The target was an SgcJ/EcaC family oxidoreductase from Actinomycetes.

Target sequence: MSQRSKDEEAIKEILLSMARAWNAGDGAGYAAPFLDDANYISYDGQLAEGRQVIQDIHQMLFDGPLKGSKMDDQHHGDPKIHFLTDDSAVIISVGGVSFGESAETDPDRGSIVSLTAVRQGDTWKLASFQNTRRQAAYQH

Starting binder sequence: MELEELLEKIKEAFSKGKGKLYQINDKNWLVIVKYRPKSPSTYVSLLSNEGEQLSAHVYDEDELIEFVREAYKIAMSQ

All structures and binding outcomes here were predicted by computation, and none was measured in an experiment.

## Trial 1: L21I and W29R

Binder L21, on strand 1, rested against target M60 and P65, while binder W29, on strand 2, had no consistent contact. With L21I and W29R together, binding was predicted to be poorer than for the starting design, which stayed the running best. The variant could not be placed reliably on the target. Reshaping a hydrophobic contact or adding a charge nearby may have hurt, but the two effects were not separated.

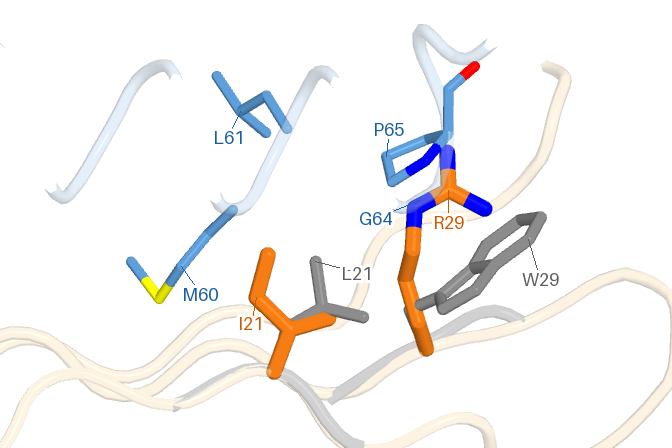
L21I and W29R laid onto the earlier design's pose near target M60, L61, G64 and P65, with old side chains gray, new ones orange and target residues blue. Each close-up shows one of several predicted models, with close polar atoms joined by dashes; only those that persist from model to model count as bonds in the text.

## Trial 2: Q53V and H57N

Both mutations fell on binder strand 4, where Q53 had no regular partner and H57 hydrogen-bonded to target Q46. The pair likely made the binder neither tighter nor looser than the running best and was dropped. Neither new residue held a contact, suggesting that the hydrogen bond was dispensable or that Q53V offset its loss.

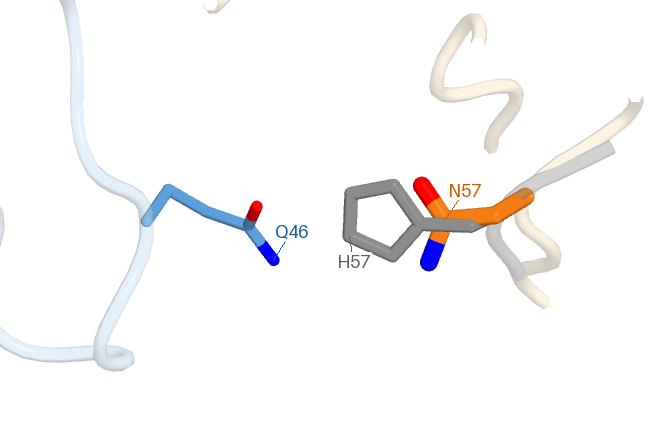
H57N beside target Q46.

## Trial 3: L47F

The change was L47F on binder strand 3, where the leucine grazed target P65. The predicted hold on the target was about the same, and leucine stayed. Phenylalanine also only brushed P65, so the larger ring apparently added little packing.

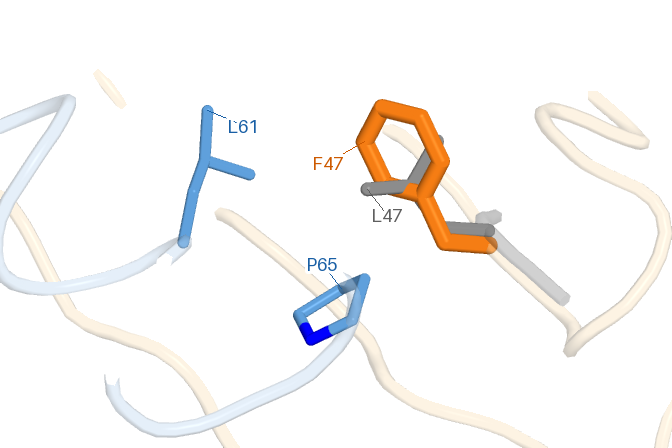
Binder L47F with target L61 and P65.

## Trial 4: Y35F

Binder loop residue Y35 lay against target Q46, L47, A48 and I57, and its backbone hydrogen-bonded to that of target E49. With Y35F, binding was expected to be comparable, and the mutation was not kept. Phenylalanine preserved all these contacts, and binder W29 now met target G64. The tyrosine hydroxyl seemed to contribute little.

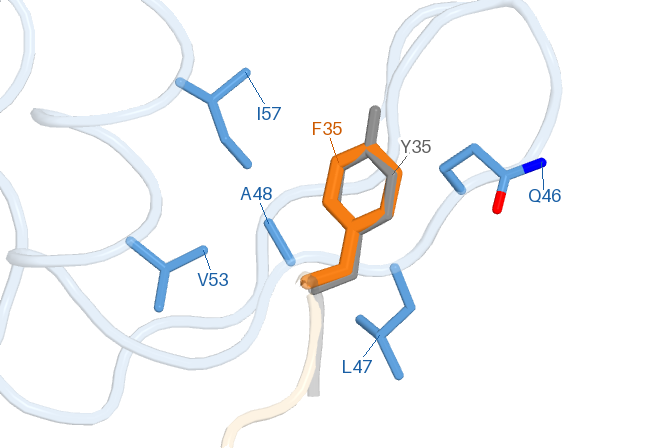
Y35F among target Q46, L47, A48, V53 and I57.

## Trial 5: R36N

Binder loop residue R36 packed against target L47 and E49 and formed a salt bridge with the latter. R36N likely made the binder looser than the running best and was rejected. No dependable pose emerged. A short, neutral asparagine cannot form a salt bridge, and this version of the interface may have relied on one.

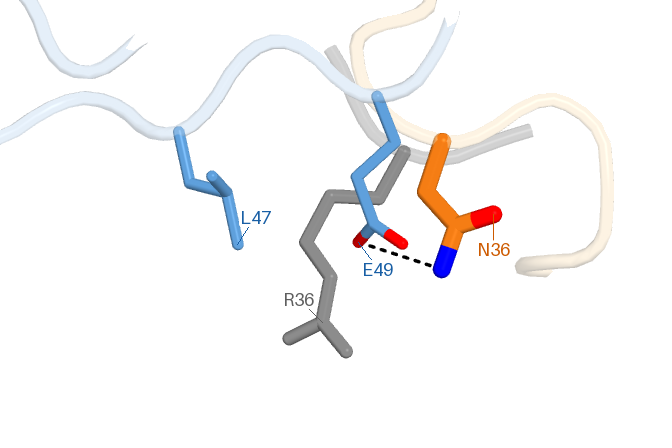
R36N with target L47 and E49.

## Trial 6: E52V

The change was E52V, in a binder loop where the glutamate sat close to the similarly charged target D44. The predicted hold became tighter, and E52V entered the running best. V52 made a backbone hydrogen bond with target Y43, and the binder's own Y43, on strand 3, gained a hydrogen bond to target D44. Removing the repulsion probably let this region settle against the target.

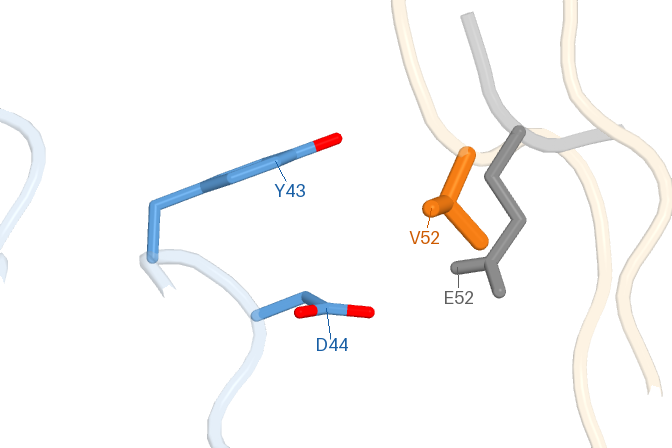
E52V beside target Y43 and D44.

## Trial 7: E50K

Binder loop residue E50 lightly touched target R133. With E50K, binding was predicted to be comparable, so glutamate stayed. The lysine instead skimmed target E104 and R109. Contacts this marginal probably left the sign of the charge unimportant.

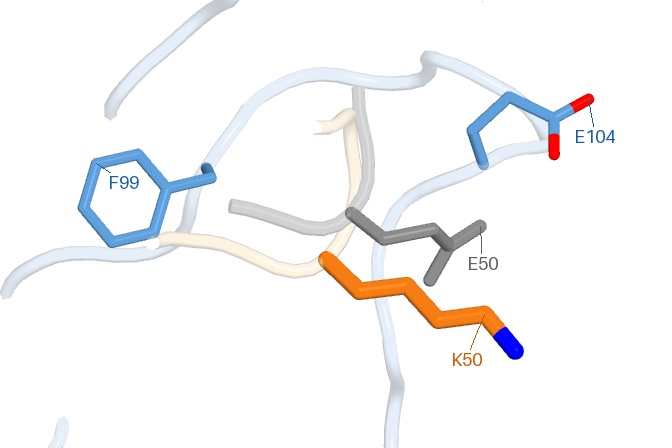
E50K with target F99 and E104.

## Trial 8: H57F

H57F replaced the binder's strand 4 histidine, which hydrogen-bonded to target Q46. It likely gave a looser binder than the running best and was discarded. Phenylalanine packed against Q46 without the bond. Since the bond had been lost without apparent cost in trial 2, the trouble may have been a bulky nonpolar ring beside a polar amide.

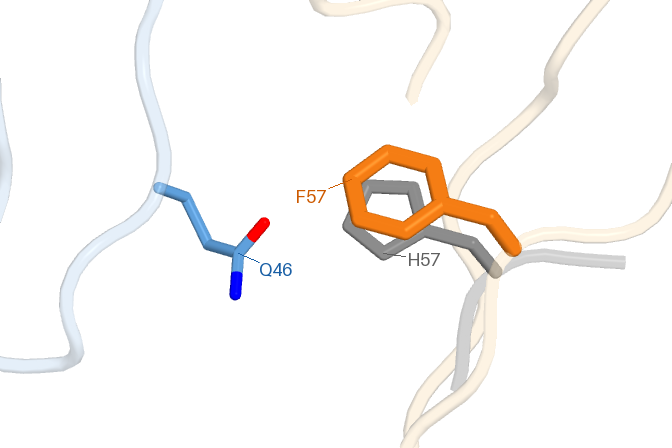
H57F beside target Q46.

## Trial 9: E70K

The change was E70K on binder helix 2, where the glutamate had no lasting contact with the target. The modelled hold was neither tighter nor looser, and the mutation was left out. Lysine found no partner either, presumably because the site lay away from the interface.

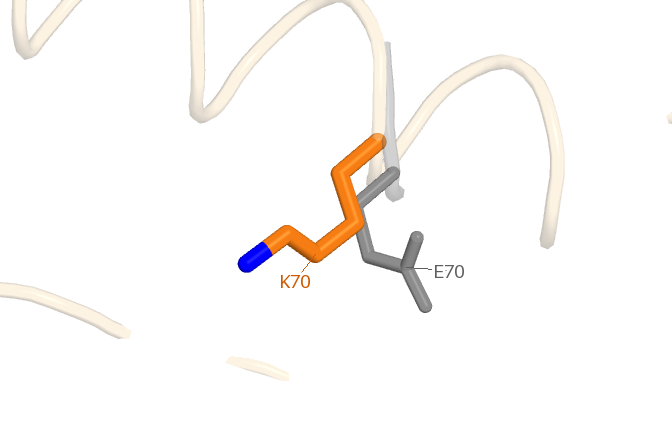
E70K, with no target residue near enough to show.

## Trial 10: R36N and H57R

Binder R36 supplied packing against target L47 and E49 and the salt bridge to E49, while binder H57 hydrogen-bonded to target Q46. With R36N and H57R, binding was expected to be poorer, and neither was kept. The binding pose was uncertain. The result echoed R36N alone in trial 5, leaving the effect of H57R unknown.

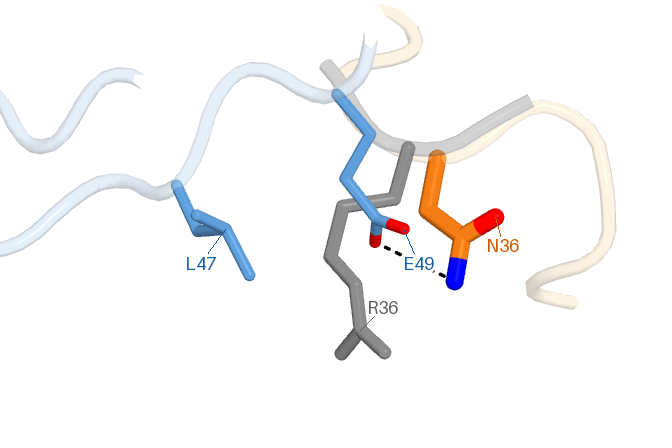
The R36N mutation of this pair, with target L47 and E49.

## Trial 11: I32H and N49L

Binder I32, on strand 2, just reached target M60, and binder loop residue N49 grazed target P65 and F99. Together, I32H and N49L likely made the binder far looser than the running best, and both were rejected. No trustworthy pose was obtained, and such faint original contacts did not explain the size of the loss. Histidine might have disturbed the binder's own packing, but neither mutation was tested alone.

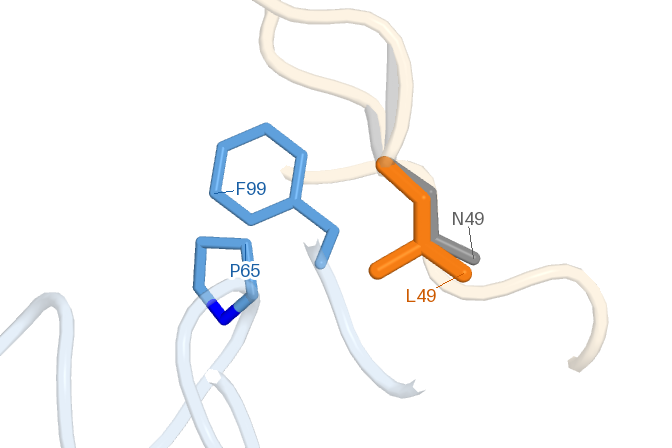
N49L laid onto the earlier design's pose, near target P65 and F99.

## Trial 12: K34R

The change was K34R, at a binder loop position in glancing contact with target V53. The computed hold was much the same, and lysine stayed. Arginine retained both the positive charge and the faint contact, which probably accounted for the similarity.

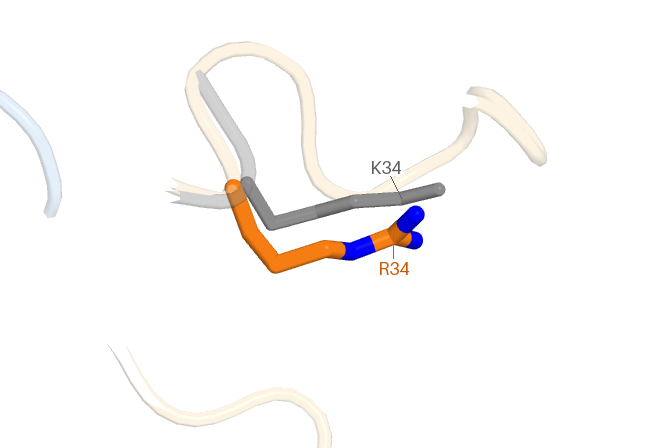
K34R, with no target residue within drawing range.

## Trial 13: N49M

Binder N49 sat at the fringe of target P65 and F99. With N49M, binding was predicted to be comparable, and the running best was unchanged. Methionine did pack against F99, a natural pairing of thioether and aromatic ring, but that contact apparently added little.

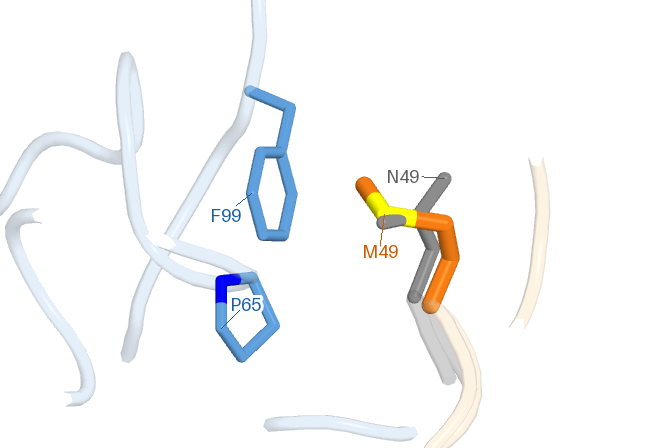
N49M with target P65 and F99.

## Trial 14: L7V

Binder L7, on helix 1, made no persistent contact with the target. L7V likely left binding neither tighter nor looser and was not carried forward. Valine also stayed clear of the target, and the helix seemed to tolerate the smaller residue.

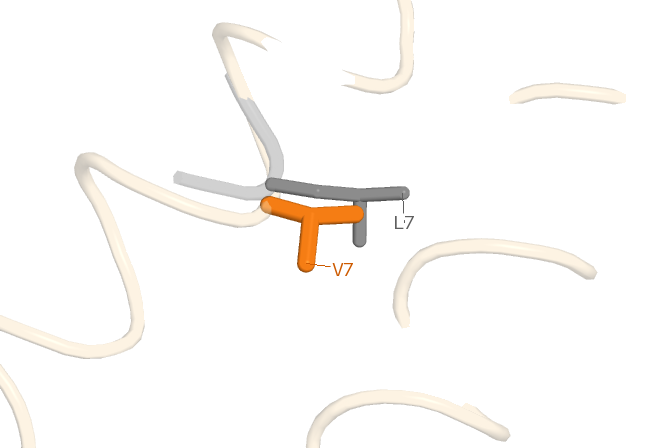
L7V, with no target residue close enough to appear.

## Trial 15: V31M

The change was V31M on binder strand 2, where valine only just reached target M60. The predicted hold became far tighter, and V31M joined E52V in the running best. Methionine packed against I57 and M60 on a target helix, and binder V33, already against target I57, gained contact with M60 too. The longer, flexible side chain probably filled space that valine had left open, burying more hydrophobic surface.

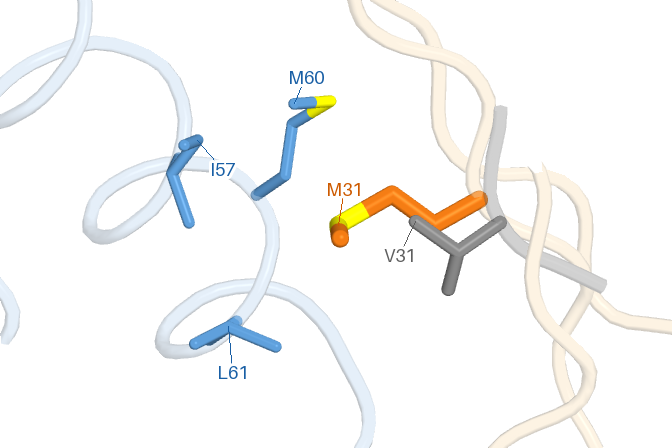
V31M with target I57, M60 and L61.

## Trial 16: Y35W and N49M

Binder Y35 contacted target Q46, L47, A48 and I57 and shared a backbone hydrogen bond with target E49. Binder N49 by now rested on target F99. With Y35W and N49M, binding was expected to be comparable, and the pair was not adopted. Tryptophan kept the tyrosine's contacts and added target S42, while methionine lay against F99. The wider coverage brought no evident benefit.

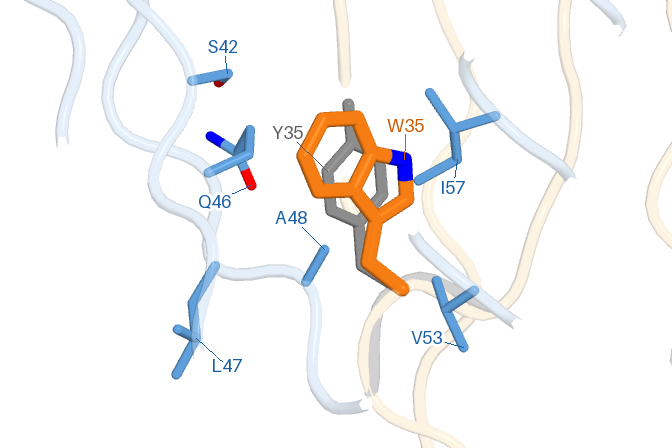
Y35W among target S42, Q46, L47, A48, V53 and I57.

## Trial 17: Y35L and N49M

Y35L replaced the binder tyrosine spanning target Q46 to E49 and I57, and N49M replaced the binder asparagine on target F99. The pair likely made the binder tighter than the running best, and both mutations were carried forward.

L35 kept target Q46, A48 and the backbone bond to E49 but gave up target L47 and I57. M49 packed against target F99, and binder L21 lost target P65. Only position 35 differed from trial 16, so leucine apparently suited the site better than tryptophan, though the contacts did not show why. Whether the gain also needed N49M was untested.

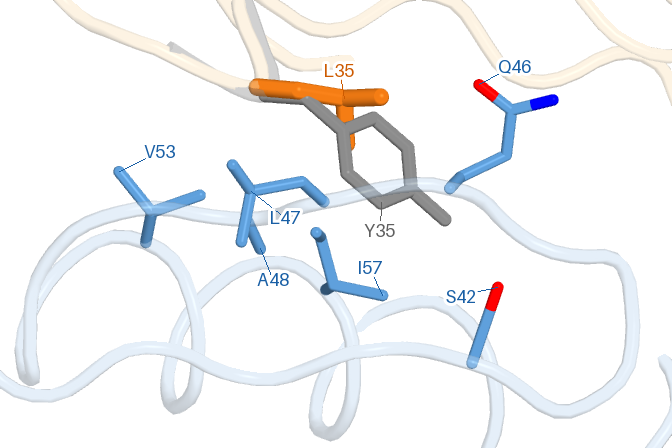
Y35L among target S42, Q46, L47, A48, V53 and I57.

## Trial 18: R36N

The change was R36N on the updated binder, whose arginine still touched target L47 and formed the salt bridge with target E49. The predicted hold was neither tighter nor looser, and arginine stayed. Asparagine packed against E49 and hydrogen-bonded to it, while binder L35 picked up target L47. In contrast to trial 5, the mutations accumulated since may have anchored the binder well enough for a neutral hydrogen bond to suffice.

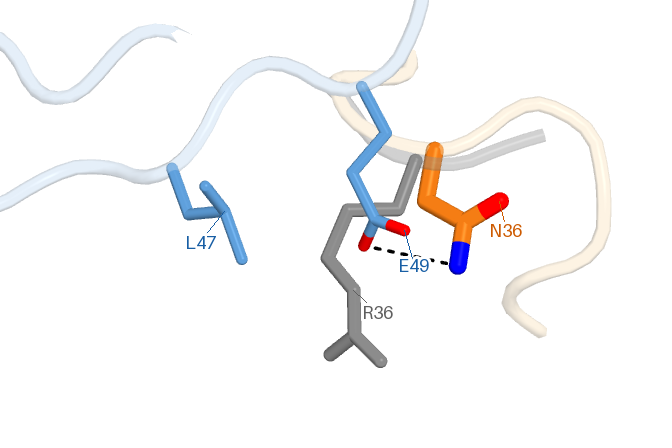
R36N next to target L47 and E49.

## Trial 19: K34M

Binder loop residue K34 brushed target V53. With K34M, binding was predicted to be comparable, and the mutation was dropped. Methionine touched V53 just as lightly. Taken with K34R, this suggested that the interface had little use for charge at this position.

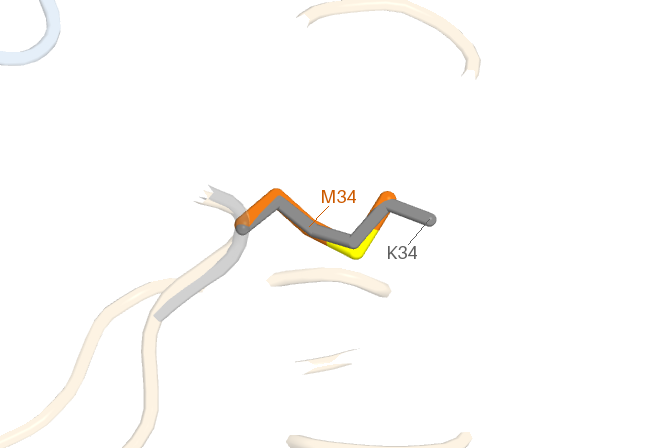
K34M, with no target residue near enough to draw.

## The overall best design

The best design carried V31M, Y35L, N49M and E52V. It was predicted to bind far better than the starting design, and its interface was modelled with confidence.

Final binder sequence: MELEELLEKIKEAFSKGKGKLYQINDKNWLMIVKLRPKSPSTYVSLLSMEGVQLSAHVYDEDELIEFVREAYKIAMSQ

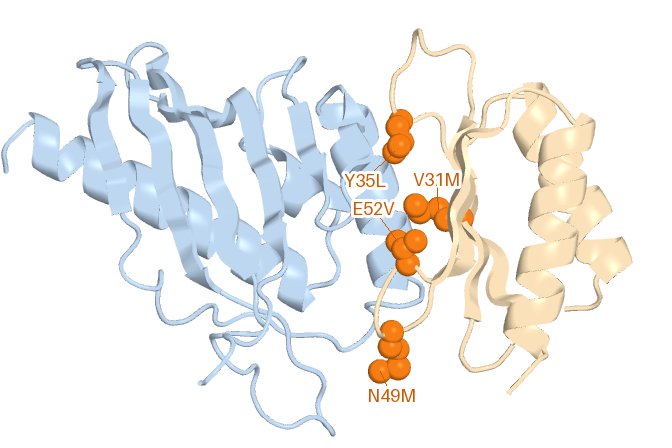
The whole final complex, with the target pale blue, the binder pale orange and side chains that differ from the start as orange spheres.

## What the predictions favored

The predictions favored hydrophobic coverage of target I57 and M60, supplied by binder L21, M31 and V33. The largest predicted gain came from a long, flexible methionine in place of valine at binder position 31. Binder W29 and L47 extended this surface to target P65, and binder M49 reached target F99, although N49M alone made little difference.

Along the target strand from Q46 to E49, binder position 35 kept its backbone hydrogen bond with every side chain tried. Leucine, alongside M49, fared best there, and no aromatic ring was needed. Arginine was the safer choice at binder position 36, opposite target E49, with asparagine matching it only in the most improved background. Near target D44 and Q46, the models favored an uncharged residue such as valine at binder position 52, with binder Y43 and H57 providing hydrogen bonds.

Binder positions 7, 34, 47, 50 and 70 tolerated the mutations tried. The predictions argued against a negative charge beside target D44, phenylalanine at binder position 57, and the binder pairs L21I with W29R, R36N with H57R and, most strongly, I32H with N49L.